Tuning a minibinder against a bacterial DUF2947 domain-containing protein

The target is a bacterial DUF2947 domain-containing protein: MSKEIPGVFHDDPKMSSEDLEKIDILNKCECAAKWNEYVSPVNRHFMQMQDDEWPAKIVAGISCWYHWVDDWNNDNFSEFSSKLESIGIPDEAELFVFWMKETGIKTNWAVFRDNWGNFLFEDEGCILVLPKHEESLVLSNGLAWLGKRYAP

The starting binder has 89 residues: PKELKRRLEELKALAEAAGMSEEAEEAFEKAEELVEQIDEAGDLSLFMFKFRLKLKTVKYTSTSPEVKKAVDELDDYAKKVYAELKAAQ

Modelled complex:
Amino acid sequence: MSKEIPGVFHDDPKMSSEDLEKIDILNKCECAAKWNEYVSPVNRHFMQMQDDEWPAKIVAGISCWYHWVDDWNNDNFSEFSSKLESIGIPDEAELFVFWMKETGIKTNWAVFRDNWGNFLFEDEGCILVLPKHEESLVLSNGLAWLGKRYAP
Amino acid sequence: PKELKRRLEELKALAEAAGMSEEAEEAFEKAEELVEQIDEAGDLSLFMFKFRLKLKTVKYTSTSPEVKKAVDELDDYAKKVYAELKAAQ
Repeated sequence: MSKEIPGVFHDDPKMSSEDLEKIDILNKCECAAKWNEYVSPVNRHFMQMQDDEWPAKIVAGISCWYHWVDDWNNDNFSEFSSKLESIGIPDEAELFVFWMKETGIKTNWAVFRDNWGNFLFEDEGCILVLPKHEESLVLSNGLAWLGKRYAP
Repeated sequence: PKELKRRLEELKALAEAAGMSEEAEEAFEKAEELVEQIDEAGDLSLFMFKFRLKLKTVKYTSTSPEVKKAVDELDDYAKKVYAELKAAQ
């Protein structure tokens, strides 16, 4: 996978210029620092985590909250966007999207909610952290889990 | 699955004629692996998701309108194949 953000395919589906301008690609050092702070000081990928870390604990401990892969395959992006909106997180809330320790972006909630299909590639998945909110999402293997994060 | 493989081969030939990036070459390699394994896939939805992502990569990395159009046509066909295989489950 390219080191660019793979979910940002400018013309497939097309993201608006306004939304694209709200995505800040984190450099490796900054991304790793935020990952260590919010996600895991010891592991570099979700797939390496044990369920004593909140992302894996959420996945191990609850049923998935949404199954997005069929929607994506059918170009139906509105239902999951509505599901995401239903959480009640403010549009402008700061959001980190991590694919791994050194690969992530900073954006806001509305950008992800309205363009979620552009942020997914393969089933490597991503972890969503809202620093000012306890809600967090783990997306993996065509599924999404909504849970509460805690300090690693 | 046989027709999907044939169409992927046609797309690759078109992309090669137009000039392919290294990223597009990798995407085709992965897409070819996926097509060869489709009959053995345990999760058809996830398998088709991965395949269609590779098609998007080919489209994104191309400057050829002909390649981009061919990607869209193959993508439409892949969605039809997906729908047919899901109905058969």

The site centres on a target helix carrying Trp68, Val69, Asp70, Trp72 and Asn73. Surrounding loops supply hydrophobic Leu120 and Phe121 and acidic Asp11, Asp12, Asp75 and Asp123. The binder meets it with helices 3 and 4.

All structures and outcomes here are computed predictions, not measurements. Each candidate is made from, and compared with, the incumbent, the best design so far.

The first candidate changes glutamate 23 to aspartate and arginine 52 to tyrosine, and the modelled interaction gets far weaker. No reliable pose emerges. Binder Glu23 has no steady contact, whereas Arg52 hydrogen-bonds to the target backbone at Trp72 and Asn73 and pairs with Asp75, so losing the arginine is the likelier cause.

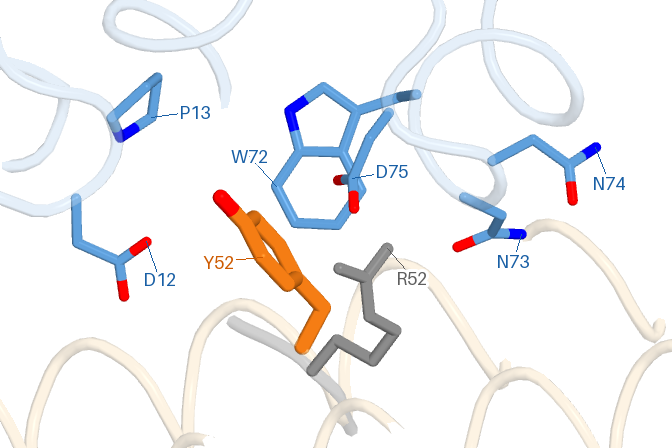
Arginine 52 to tyrosine, overlaid on the incumbent's pose near target Trp72, Asn73 and Asp75, with the old side chain gray, the new orange and target residues blue. Only one of the repeated predictions is pictured each time, with dashes for its possible hydrogen bonds; the text counts only contacts that most of the models share.

Changing lysines 54 and 56 to arginine leaves the modelled interaction about level. Arg54 gains a salt bridge to target Asp123, while Arg56 trades its bridge to target Asp12 for packing and a backbone hydrogen bond. Nearby packing shifts too, and the gains and losses may cancel.

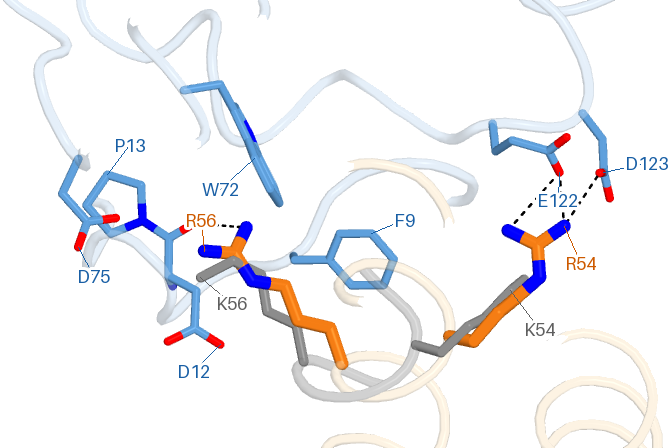
Lysines 54 and 56 to arginine, beside target Asp12, Trp72 and Asp123.

With leucine 46 to phenylalanine, lysine 59 to histidine and lysine 68 to glutamate, the modelled interaction weakens. Phe46 adds contact with target Gly142 and His59 hydrogen-bonds to target Asp11, but position 68 loses its salt bridge to that aspartate. Reversing a charge beside an acidic loop plausibly outweighs the gains.

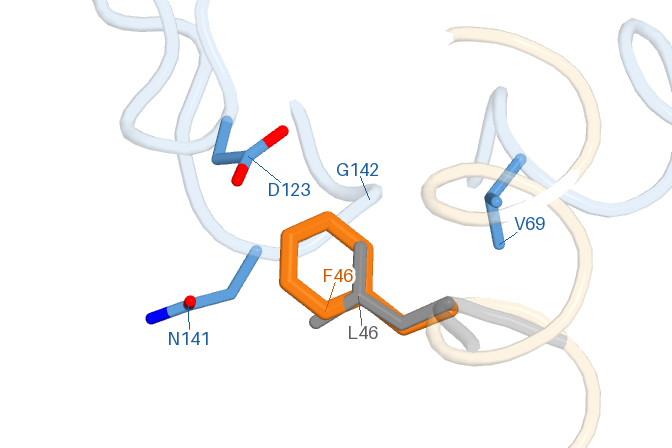
Leucine 46 to phenylalanine, with target Asn141 and Gly142.

Phenylalanine 49 to isoleucine, leucine 53 to asparagine and tyrosine 82 to histidine make the modelled interaction much weaker, with no dependable placement. In the incumbent, Phe49 and Leu53 cover the target's hydrophobic patch around Trp72, and Tyr82 hydrogen-bonds to target Asp70. Smaller or more polar replacements may cover that patch poorly.

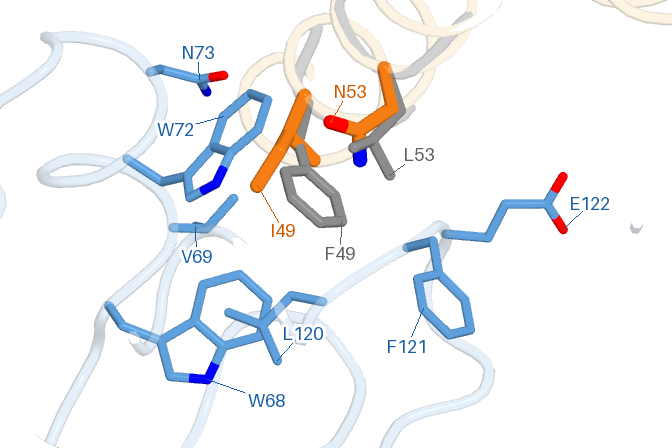
Phenylalanine 49 to isoleucine and leucine 53 to asparagine, overlaid near target Trp68, Trp72 and Leu120.

Next come glutamate 23 to histidine, methionine 48 to phenylalanine and phenylalanine 49 to methionine, giving a weaker modelled interaction. Positions 23 and 48 gain nothing. Met49 keeps target Trp68, Val69 and Trp72, though both it and binder Leu53 lose target Leu120. A flexible chain may suit the tryptophans less than a ring does.

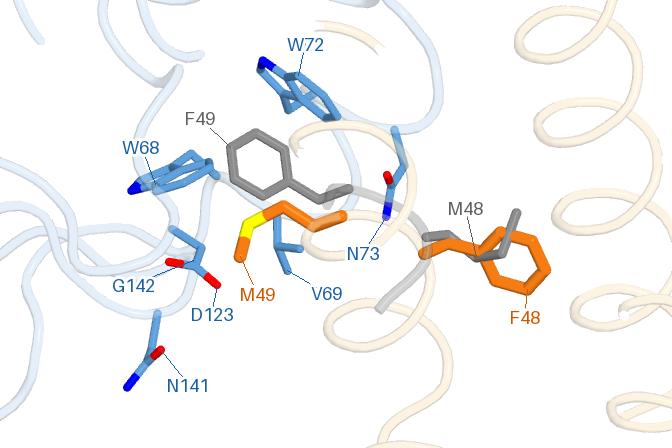
Phenylalanine 49 to methionine and methionine 48 to phenylalanine, with target Trp68, Trp72 and Asn73.

Taking lysines 50 and 68 to arginine makes little difference to the modelled interaction. Position 50 exchanges packing against target Asp123 for a hydrogen bond to Asn141, and position 68 keeps its salt bridge to target Asp11. Both mutations conserve charge, and neither is kept.

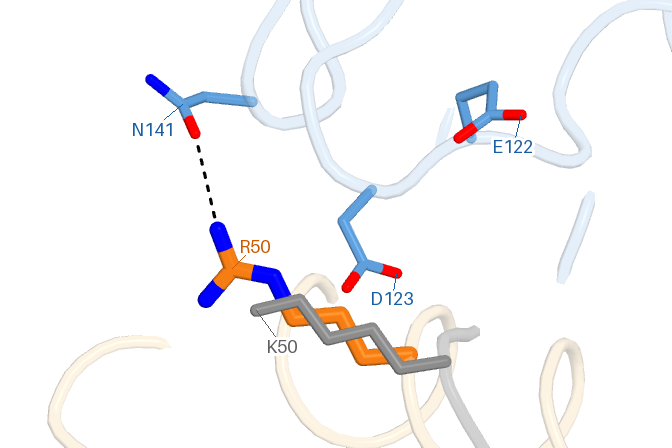
Lysine 50 to arginine, near target Asp123 and Asn141.

A candidate with lysine 50 to leucine, tyrosine 60 to glutamate and lysine 68 to leucine weakens the modelled interaction sharply. Its pose is uncertain. Removing two positive charges, including the partner of target Asp11, and adding a negative one probably suits this acidic surface badly.

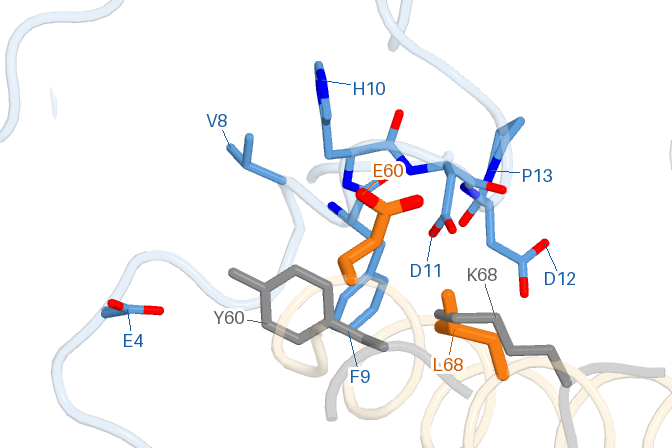
Tyrosine 60 to glutamate and lysine 68 to leucine, overlaid near target His10, Asp11 and Asp12.

Phenylalanine 49 to leucine plus leucine 53 to phenylalanine yields a weaker modelled interaction. Phe53 reaches further across the target, adding Trp68, Glu122 and Asp123, while Leu49 still meets both target tryptophans. Apparently a ring at 53 does not substitute for one at 49.

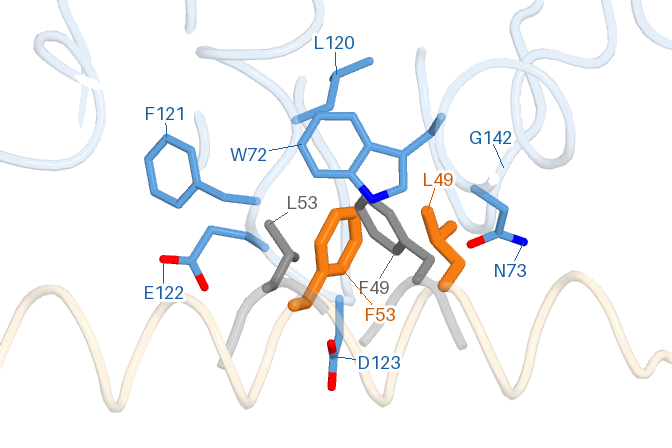
Phenylalanine 49 to leucine and leucine 53 to phenylalanine, with target Trp72, Leu120 and Phe121.

After phenylalanine 49 to valine, arginine 52 to valine and lysine 68 to glutamate, the modelled interaction is far weaker. The binder finds no convincing position. Short valines presumably replace neither the ring's packing nor the arginine's hydrogen bonds, and glutamate cannot pair with target Asp11.

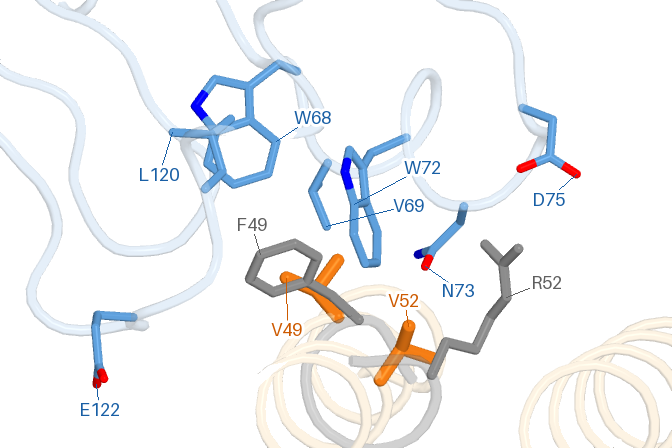
Phenylalanine 49 and arginine 52 to valine, beside target Trp68, Trp72 and Asp75.

With methionine 48 to glutamine, phenylalanine 49 to histidine and lysine 54 to arginine, the modelled interaction gets stronger, and this becomes the incumbent. Gln48 hydrogen-bonds to target Asn73, which methionine only grazes. His49 keeps a ring against target Trp68, Val69 and Trp72, and Arg54 pairs with target Asp123. Target Asp70 gains a salt bridge from binder Lys86 and loses its hydrogen bond from Tyr82. Packing against target Leu120 disappears, so it seems dispensable. No single mutation can take the credit.

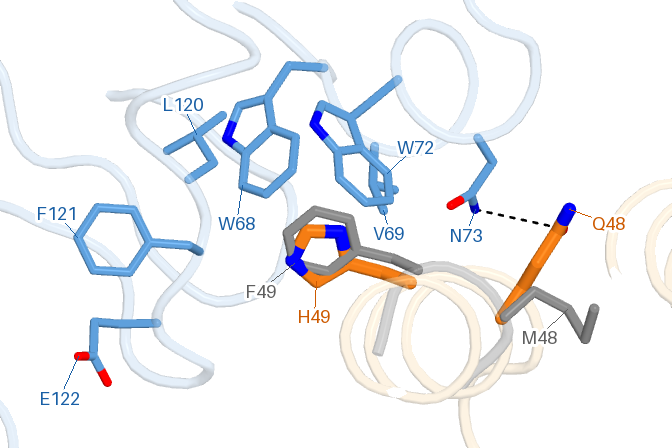
Phenylalanine 49 to histidine and methionine 48 to glutamine, with target Trp68, Trp72 and Asn73.

Lysine 30 to arginine and lysine 50 to phenylalanine strengthen the modelled interaction, and both carry forward. Arg30 only brushes target Asp123, and Phe50 rests against it as the lysine did. These contacts do not explain the gain.

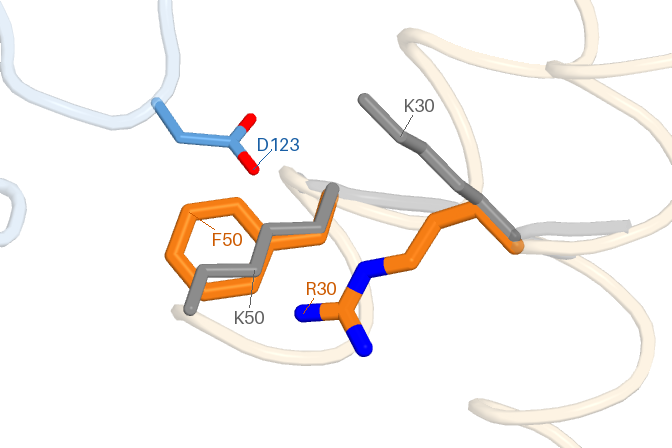
Lysine 50 to phenylalanine and lysine 30 to arginine, beside target Asp123.

Arginine 54 to glycine with tyrosine 60 to phenylalanine leaves the modelled interaction much weaker and the pose unresolved. Glycine cannot pair with target Asp123 and may destabilize helix 3. That seems costlier than removing a hydroxyl from binder Tyr60, which only skims the target, but the effects are not separated.

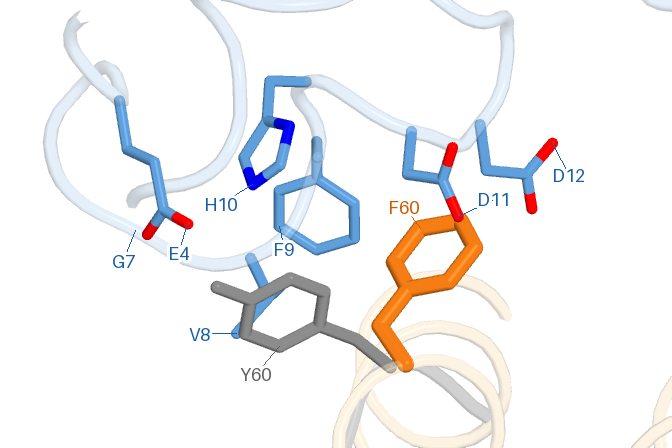
Tyrosine 60 to phenylalanine, overlaid near target Gly7, Val8 and His10.

The candidate carrying threonine 57 to serine and lysine 86 to proline has a far weaker modelled interaction. Position 57 loses a marginal contact with target Val8, and position 86 its salt bridge to target Asp70. Proline may also distort the end of helix 4.

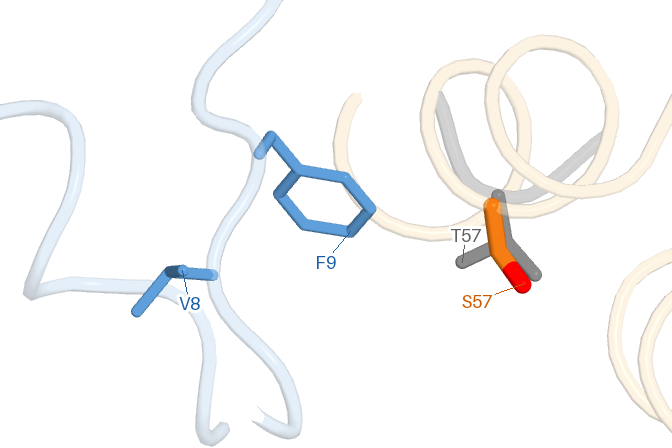
Threonine 57 to serine, with target Val8 and Phe9.

Pairing lysine 56 to arginine with threonine 57 to leucine greatly weakens the modelled interaction, leaving no trustworthy pose. Arg56 is tolerated in an earlier combination, so suspicion falls on the bulkier Leu57, which may crowd the target loop at Val8.

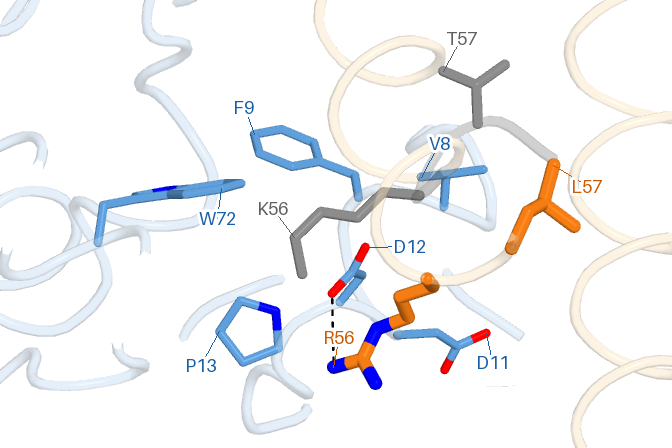
Lysine 56 to arginine and threonine 57 to leucine, near target Val8, Asp12 and Trp72.

With arginine 52 to serine, tyrosine 60 to leucine and lysine 79 to asparagine, the modelled interaction gets far weaker. Ser52 still touches target Trp72, but the arginine's hydrogen bonds and both salt bridges to target Asp75 vanish. Binder Gln48 and Lys86 also lose their polar links. New contacts, including Leu60 against target Asp11 and Asp12, evidently fall short.

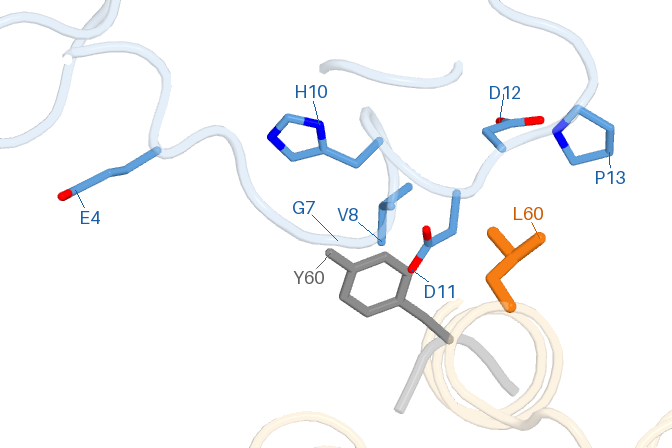
Tyrosine 60 to leucine, with target Val8, Asp11 and Asp12.

Histidine 49 to threonine and tyrosine 60 to aspartate weaken the modelled interaction severely. The binder cannot be placed reliably. Plausible causes are the missing ring beside the target tryptophans and a new negative charge near the target's acidic loop.

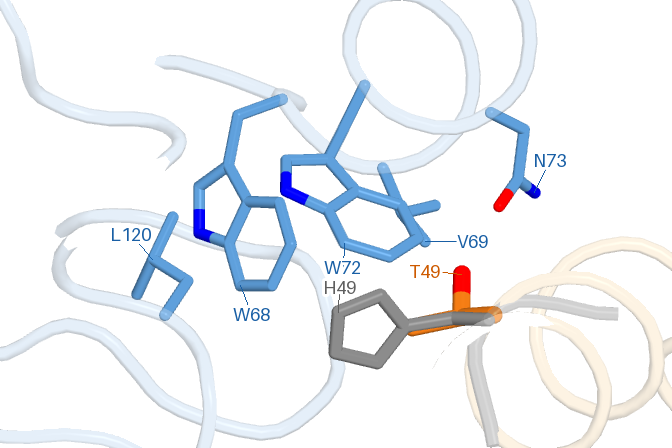
Histidine 49 to threonine, overlaid near target Trp68, Val69 and Trp72.

Changing arginine 52 to lysine and arginine 54 to asparagine gives a much weaker modelled interaction, without a settled pose. Lysine keeps the charge but lacks arginine's flat, multiply hydrogen-bonding head, and asparagine cannot form the salt bridge to target Asp123. Either loss could be responsible.

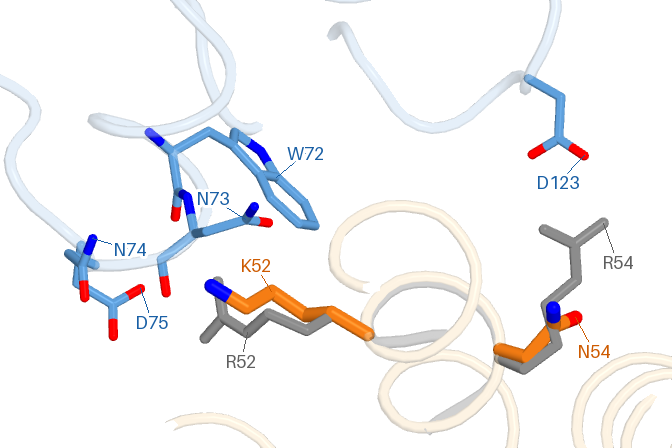
Arginine 52 to lysine and arginine 54 to asparagine, overlaid near target Trp72, Asp75 and Asp123.

The best design carries Arg30, Gln48, His49, Phe50 and Arg54, with a confidently predicted interface and a modelled interaction far stronger than at the start: PKELKRRLEELKALAEAAGMSEEAEEAFERAEELVEQIDEAGDLSLFQHFFRLRLKTVKYTSTSPEVKKAVDELDDYAKKVYAELKAAQ

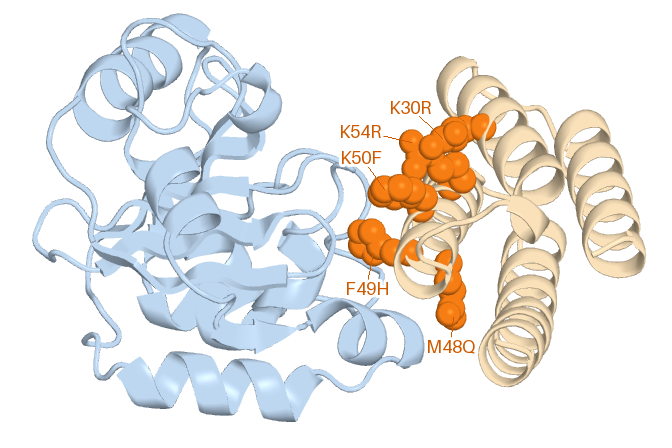
The final complex, with the target pale blue, the binder pale orange and mutated side chains as orange spheres.

The predictions favor a binder whose helix 3 covers the target's tryptophans, with a flat ring at 49 (histidine or phenylalanine) and leucine at 53. They favor arginine at 52, reaching the target backbone and Asp75, and hydrogen-bonding side chains at 45 and 48 for target Asp70 and Asn73. Around this core, binder Arg54, Lys56, Lys79 and Lys86 pair with target Asp123, Asp12, Asp75 and Asp70 respectively. Binder Phe50 and Arg30 are favored together, for unclear reasons.

The predictions disfavor non-aromatic residues at 49, replacing Arg52 or Tyr60, acids facing the target's Asp11 loop, and glycine or proline in the contacting helices. Each of these warnings rests on combined mutations, so treat it as a pattern rather than an isolated effect.